The target was a DUF6966 domain-containing protein from Gammaproteobacteria.

Target sequence: MSDKYSAYKLVLEELVLILREYNEENWFTYFSKSLELLENNKPQASISHSLRAYGGMCSFSDELYFTGAPPVEAQRGYELRELLWQQCKDSENFLKRIFEL

Starting nanobody, numbered sequentially along the chain: EVQLVESGGGLVQPGGSLRLSCAASGFTSSIIVMGWFRQAPGQEREFVALIMAKRGNTDYSDSAKGRFTISRDNAKNTVYLQMNSLKPEDTGVYFCAALAFVRSGGYSGFYDYWGQGTQVTVSS

The predicted pose of the binder on its target:
């Protein structure tokens, strides 16, 4: 897998773990597919799958609550949601986007 | 604000090892990811290794994989880069960087922070 997807991969991995830990079962299942695609050397398919979650009514942008999570954990989840969105938008310069290289 | 200070650079022979350290201070709980980057003269700064601050998952550039290890000391807010089997092509200035989510004045966003860099020279 190309170096340019490293930041996307790490953000996606942590998000999937937080979704599982705090009982976001539908979103955990959804983004586990994104991670599977990435692990199978299909990074553009992974990114496309992840991006589709952010559009429309009842999207990942609207329907993420982390019910029962400590506030600091929920806040990190929301930060990762925003960061993942940004990483999906620039598939050629992913590391540049995260660190403004 | 987050402040980063690197140390551990130096001159080493090919095949040698160095351990770089990056001490983070300030609002370290806002840090999402830290990493090491390097820049050789006349080259663009390039990615070496990343570590997620909370859960510690890592990734490496192809040139670093198998030779370098990024790690974090939770008690000291310090990130390390263990560099083994060093080659002349690893020569450059190594920068520690962090991405943080910062709130200020009702606005929020992602900000990157960089250390001053530490020189690594691999020469016979």
């Amino acid at each position: 897998m190309s170096d340019k997807y490293s930041a996307y991969k790490l953000v996606l991995e942590e998000l999937v773990l937080i979704l599982r830990e705090y009982n976001e079962e539908n979103w955990f299942t959804y983004f586990s597919k994104s991670l599977e695609l990435l692990e199978n050397n299909k990074p553009q398919a992974s990114i496309s799958h992840s991006l589709r979650a952010y559009g429309g009514m009842c999207s990942f942008s609207d329907e993420l609550y982390f019910t029962g999570a400590p506030p600091v954990e929920a806040q990190r989840g929301y930060e990762l949601r925003e960061l993942l969105w940004q990483q999906c938008k620039d598939s050629e310069n992913f590391l540049k986007r995260i660190f403004e290289l | 604000e987050v402040q980063l200070v690197e140390s551990g650079g130096g001159l080493v022979q090919p095949g040698g090892s160095l351990r770089l350290s990056c001490a983070a201070s300030g609002f370290t709980s806002s840090i999402i990811v830290m990493g090491w980057f390097r820049q050789a003269p006349g080259q663009e700064r390039e990615f070496v290794a990343l570590i997620m601050a909370k859960r510690g998952n890592t990734d490496y550039s192809d040139s670093a994989k198998g030779r370098f290890t990024i790690s974090r000391d939770n008690a000291k807010n310090t990130v390390y880069l263990q560099m083994n089997s060093l080659k002349p092509e690893d020569t450059g200035v190594y920068f520690c960087a962090a991405l943080a989510f910062v709130r200020s004045g009702g606005y929020s966003g992602f900000y990157d922070y960089w250390g001053q860099g530490t020189q690594v020279t691999v020469s016979s």

Every structure and every effect on binding here was a prediction, based on how a model judged the interface, and none was measured.

The first mutant combined Met52Leu and Arg55Ser in the binder's CDR2, and it scored below the starting design. Leu52 met the same target residues as methionine had: Leu10, Val11 and Glu14. Arg55, however, had lain against the target's Leu17 and Ile18 and formed salt bridges with Glu14, Glu21 and Glu73, whereas serine only grazed Glu14. The nanobody also docked differently. Lost charge pairing was a plausible cause, although the two mutations were not separated.

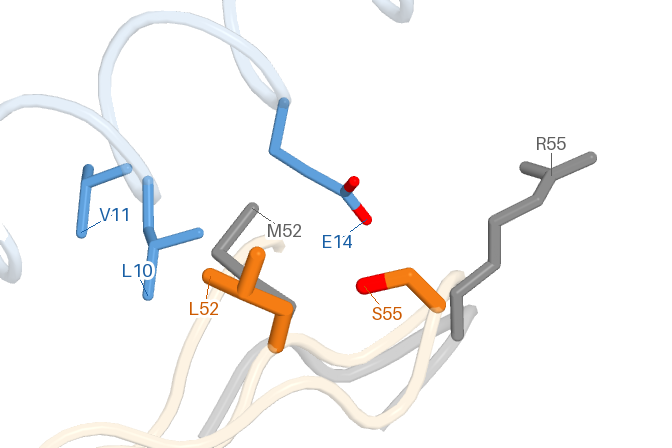
Met52Leu and Arg55Ser near target Leu10, Val11 and Glu14, with the old binder laid onto the new pose (old side chains gray, new ones orange, target residues blue). Here and below, any dashes link polar atoms that lie close in one sampled model; the text counts only contacts that most of the models share.

Phe101Tyr, in CDR3, was predicted to strengthen binding. Both rings rested against the target's Glu79, so the contacts did not explain the gain, though a hydroxyl may suit such polar surroundings. This mutant became the parent.

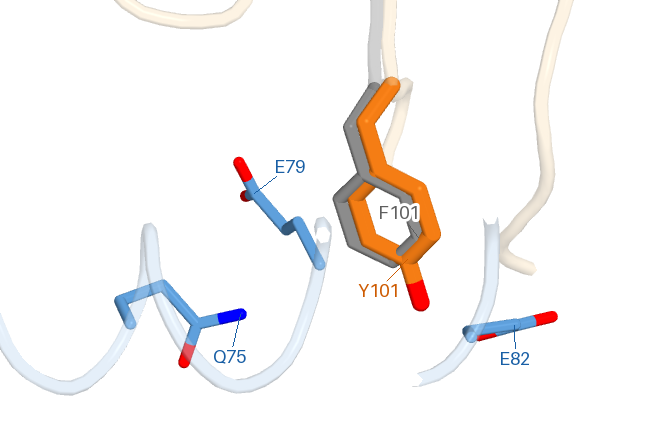
Phe101Tyr beside target Gln75, Glu79 and Glu82.

Val33Leu in CDR1 and Lys54Arg in CDR2 were together computed to be favorable. Leucine kept valine's contact with the target's Phe99. Arginine, like lysine, paired with the target's Glu73 and leaned on Arg76, now with the two positive charges close together. The binder's Ile32 lost its contact with target Glu79. Longer side chains of similar chemistry may have fitted better, but neither could be credited alone. Both were carried forward.

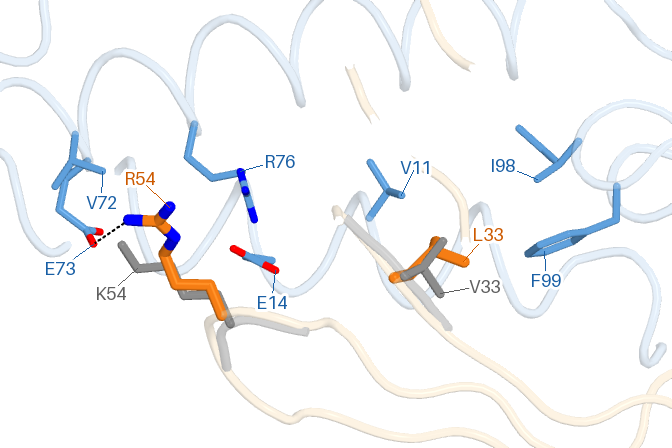
Val33Leu and Lys54Arg with target Glu73, Arg76 and Phe99.

Arg55Thr was predicted to weaken binding greatly. Threonine hydrogen-bonded to the target's Glu14 but gave up the salt bridges to Glu21 and Glu73. Nearby, the binder's Met52 came away from target Val11, and its Asn57 from target Leu10. This single mutation suggested that the acidic patch called for a long, positively charged side chain, which may also have steadied the rest of CDR2.

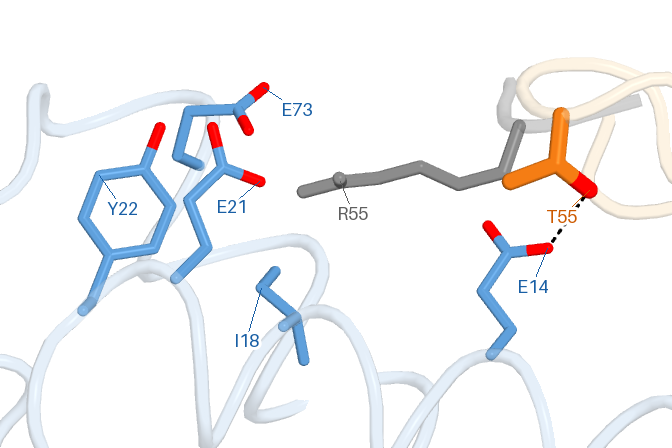
Arg55Thr among target Glu14, Glu21 and Glu73.

With Met52Val and Asn57Gly, both in CDR2, the nanobody scored far below the parent. Valine no longer reached the target's Val11. Asn57 had hydrogen-bonded to the target's Glu13 and the backbone of Leu10, and glycine, having no side chain, kept neither bond. Trimming both residues probably left this target helix poorly covered.

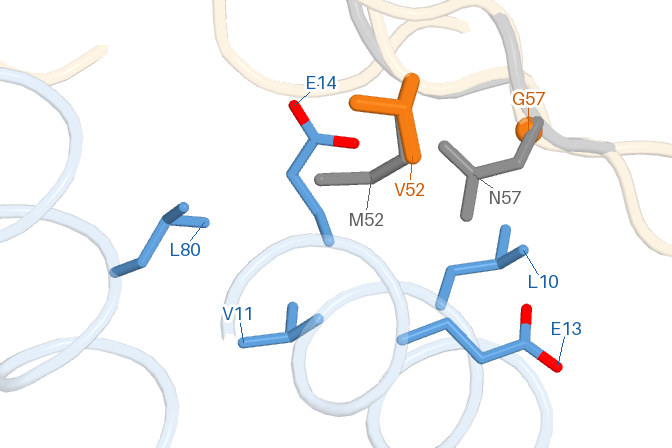
Met52Val and Asn57Gly along target Leu10, Val11, Glu13 and Glu14.

Ile32Val in CDR1, paired with Arg54Trp, made the nanobody much less likely to bind, by the model. Isoleucine had sat against the target's Leu83, which the shorter valine only brushed. Tryptophan spread across the target's Glu14, Ile18, Glu73 and Arg76 but could not form the salt bridge to Glu73, and the backbone of binder Ile31 lost its hydrogen bond to Arg76. The broader contact apparently did not repay these losses.

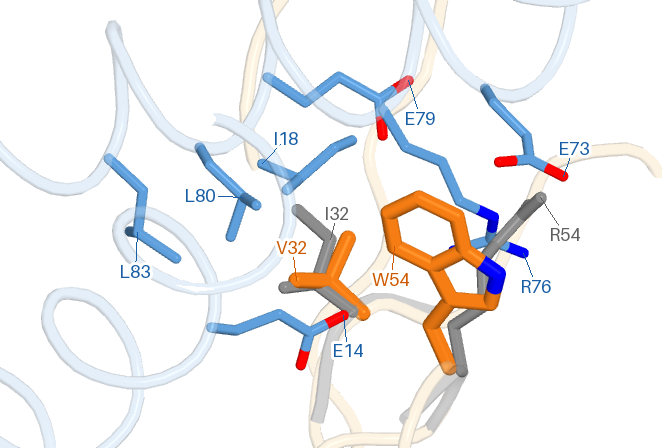
Ile32Val and Arg54Trp with target Glu14, Ile18, Glu73, Arg76 and Leu83.

Ser30Thr, in CDR1, was predicted to be deleterious. Serine skimmed the target's Arg76, and threonine skimmed both Arg76 and Glu79. Such faint contacts offered no clear explanation, and the parent kept its serine.

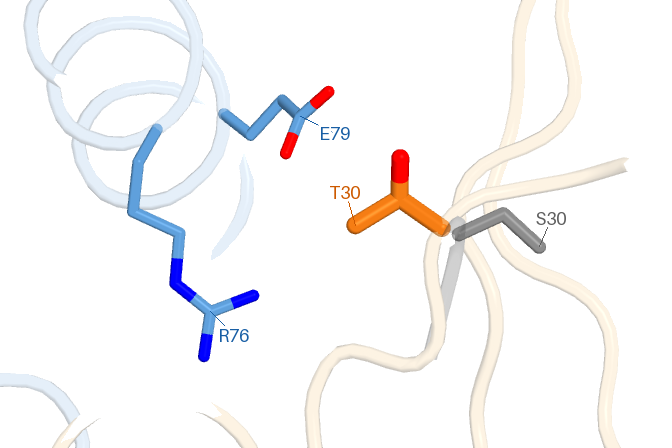
Ser30Thr next to target Arg76 and Glu79.

The next mutant, Leu33Phe with Arg54Leu, was computed to be highly unfavorable. The model could not place it reliably, so its contacts were unknown. In the parent, Leu33 met target Phe99 and Arg54 paired with target Glu73. Crowding by the ring, loss of the charge, or both might have been responsible.

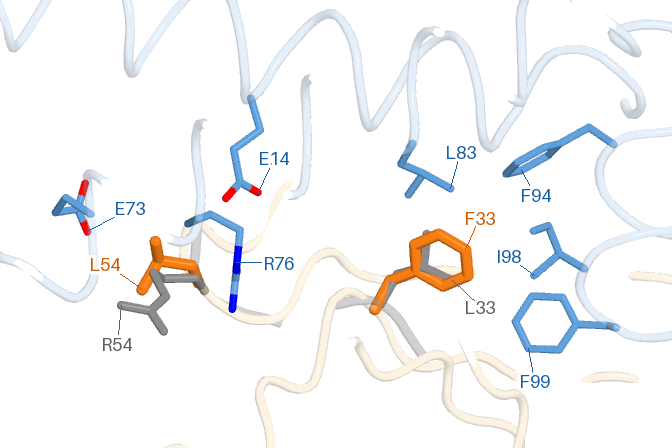
Leu33Phe and Arg54Leu with target Glu73, Arg76 and Phe99.

Met52Asn, together with Leu99Met in CDR3, scored below the parent. Asparagine exchanged methionine's packing against the target's Leu10, Val11 and Glu14 for a hydrogen bond to Glu14. The binder's new Met99 kept target Leu83 but left Ile98 and Phe99 for Phe94. The pose shifted, and the framework's Phe37 and Phe47 lost contact with target Leu101 and Leu95, respectively. Poorer hydrophobic packing was a likely cost.

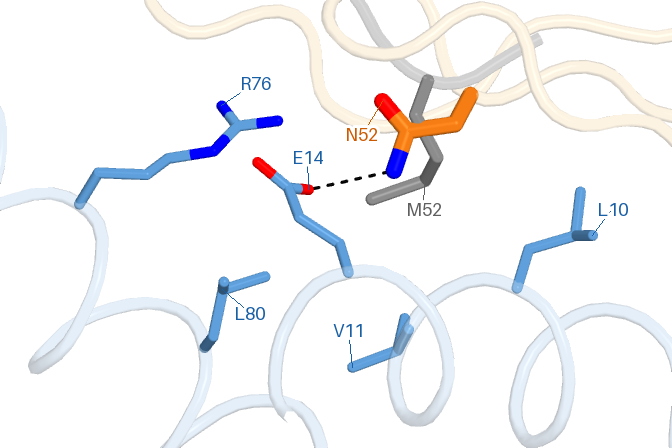
Met52Asn facing target Leu10, Val11 and Glu14.

Asp59Thr, in CDR2, was predicted to weaken binding. Aspartate had made a hydrogen bond to the target's Ser6 and a salt bridge with Lys9. Threonine still touched Ser6 and Leu10 but made neither polar interaction. New hydrogen bonds from binder Ser30 to target Arg76 and Glu79 seemingly did not make up for the missing carboxylate.

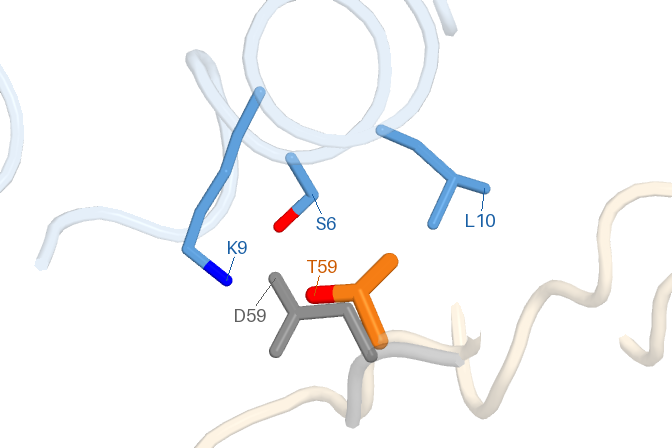
Asp59Thr beside target Ser6, Lys9 and Leu10.

Combining Arg55Lys with Asp59Ile was predicted to be strongly deleterious. No dependable arrangement of the complex emerged, leaving only the parent's contacts to reason from. Isoleucine could not pair with the target's Lys9, and lysine, though positive, lacks the broad guanidinium group with which arginine had bridged target Glu21 and Glu73. Either change could have mattered.

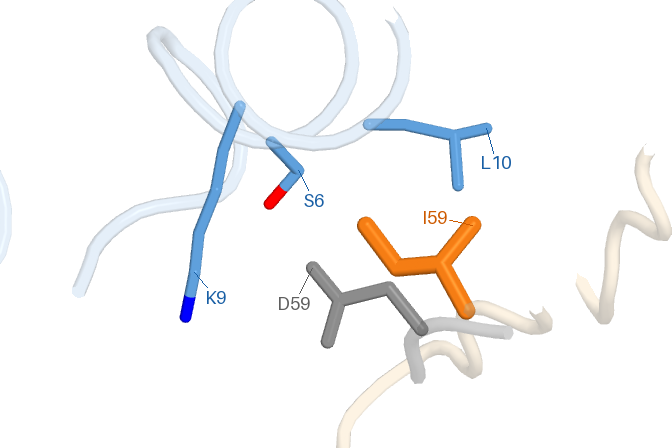
Asp59Ile with target Ser6, Lys9 and Leu10.

Two CDR3 mutations, Leu99Lys and Tyr101Trp, left the nanobody less likely to bind in the model's estimate. Lysine stayed against the target's Leu83 and Phe99 but lost Ile98, while tryptophan kept target Glu79 and added Glu82. The framework again let go of target Leu95 and Leu101. Placing a charge among hydrophobic residues may have cost more than the larger ring supplied.

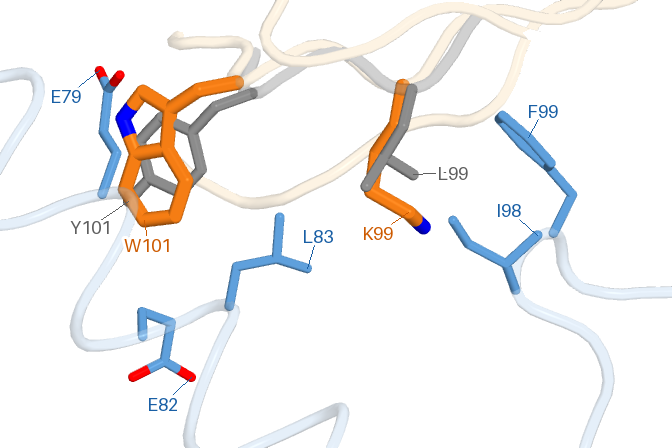
Leu99Lys and Tyr101Trp with target Glu79, Glu82, Leu83, Ile98 and Phe99.

Ala53Thr in CDR2 and Asp112Ala in CDR3 together scored above the parent. Ala53 had made no consistent contact, whereas threonine hydrogen-bonded to the target's Arg76. Asp112 had held its negative charge near target Glu100, and alanine removed that charge while still touching Phe99. In CDR1, Ser30 gained a hydrogen bond to target Glu79 and the Ile32 backbone gained one to Arg76, although the binder's Leu50 and Leu99 drew away from target Phe99. Added hydrogen bonding and relief of repulsion were both reasonable explanations, and both mutations joined the parent.

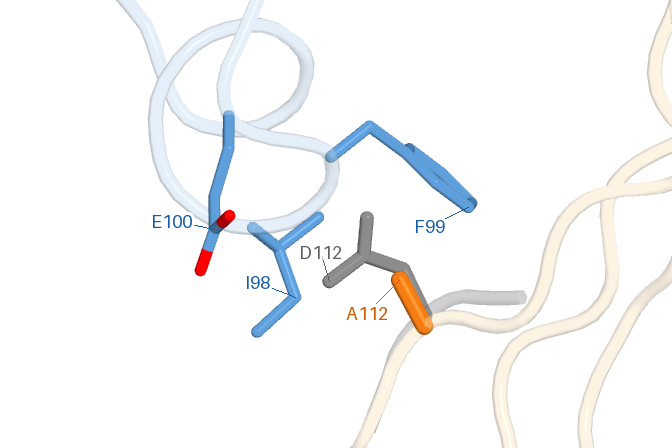
Asp112Ala near target Ile98, Phe99 and Glu100.

Ile32Phe with Arg55Ser was computed to be unfavorable. Phenylalanine lay against the target's Arg76, Glu79 and Leu80, but without isoleucine's backbone hydrogen bond to Arg76. Serine hydrogen-bonded to target Glu14, where arginine had formed salt bridges with Glu14, Glu21 and Glu73. The nanobody shifted and its Arg54 picked up Glu21, perhaps compensating in part.

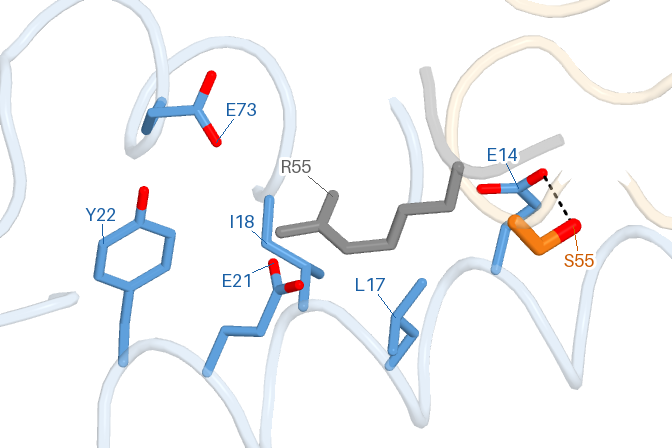
Arg55Ser among target Glu14, Leu17, Ile18, Glu21 and Glu73.

The neighboring mutations Met52Lys and Thr53Tyr were predicted to weaken binding sharply. The modelled complex was too uncertain to read contacts from. Lysine brought a charge to where methionine had met the target's Leu10 and Val11, and bulky tyrosine replaced a small hydrogen-bond partner of target Arg76, so either might have unsettled CDR2.

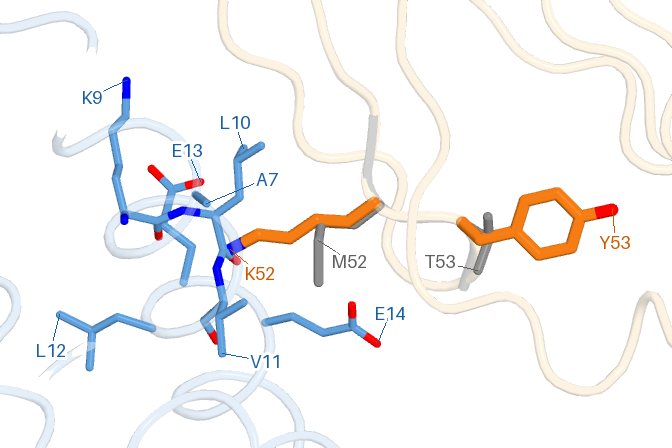
Met52Lys and Thr53Tyr laid onto the parent's pose, near target Leu10, Val11 and Glu14.

A CDR2 mutant carrying Leu50Ile and Asp59Thr scored below the parent. Isoleucine retained leucine's contact with target Leu10 but not with Ala7, and threonine again forfeited the polar interactions with target Ser6 and Lys9. Since Asp59Thr had been computed to be unfavorable alone, the effect of Leu50Ile remained unclear.

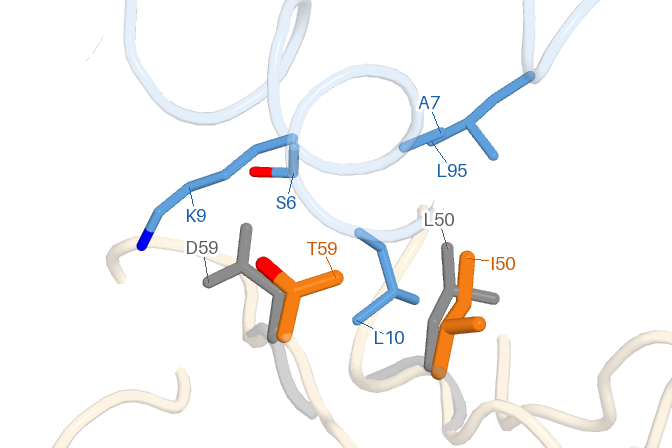
Leu50Ile and Asp59Thr with target Ser6, Ala7, Lys9 and Leu10.

Tyr101Leu and Ala112Tyr, both in CDR3, were jointly predicted to be deleterious. Leucine still touched the target's Glu79. Tyr112 reached target Phe94, Arg97 and Ile98 in place of Phe99, which also lost its contacts with the binder's Leu33 and Phe37. The large ring may have disturbed that hydrophobic cluster, though it was not tested alone.

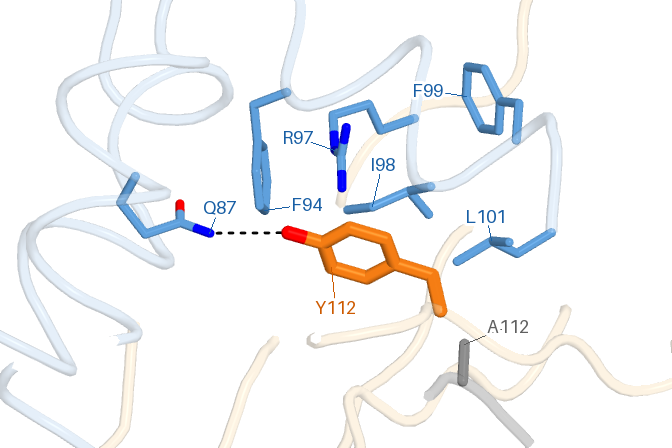
Ala112Tyr near target Phe94, Arg97, Ile98 and Phe99.

The best design overall carried Val33Leu, Ala53Thr, Lys54Arg, Phe101Tyr and Asp112Ala. It scored far above the starting nanobody, and its interface was predicted with confidence.

Final sequence: EVQLVESGGGLVQPGGSLRLSCAASGFTSSIILMGWFRQAPGQEREFVALIMTRRGNTDYSDSAKGRFTISRDNAKNTVYLQMNSLKPEDTGVYFCAALAYVRSGGYSGFYAYWGQGTQVTVSS

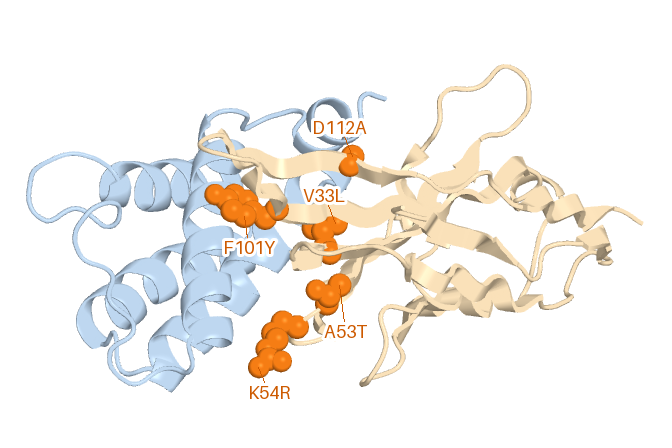
The whole final complex, with the target pale blue, the binder pale orange and the side chains that differ from the start as orange spheres.

Against this largely helical target, the predictions favored a CDR2 with complementary charges: Arg55 for the target's Glu14, Glu21 and Glu73, Arg54 for its Glu73, and Asp59 for its Lys9 and Ser6. Single mutations supported Arg55 and Asp59 most directly, along with tyrosine over phenylalanine at binder position 101 and serine over threonine at 30. Paired mutations pointed less firmly to a hydrophobic Met52 and to hydrogen bonding from Thr53 and Asn57.

Around the target's Leu83, Ile98, Phe99 and Leu101, the favored binder offered a nonpolar surface, with leucines at 33 and 99, a small uncharged residue at 112, and the unmutated framework aromatics Phe37 and Trp114. The predictions argued against removing the CDR2 salt bridges or trimming residue 57, and against polar or charged residues at 52 and 99. Mutants with new aromatic rings at 32, 33, 53, 54 or 112 also scored lower, though each carried a second mutation.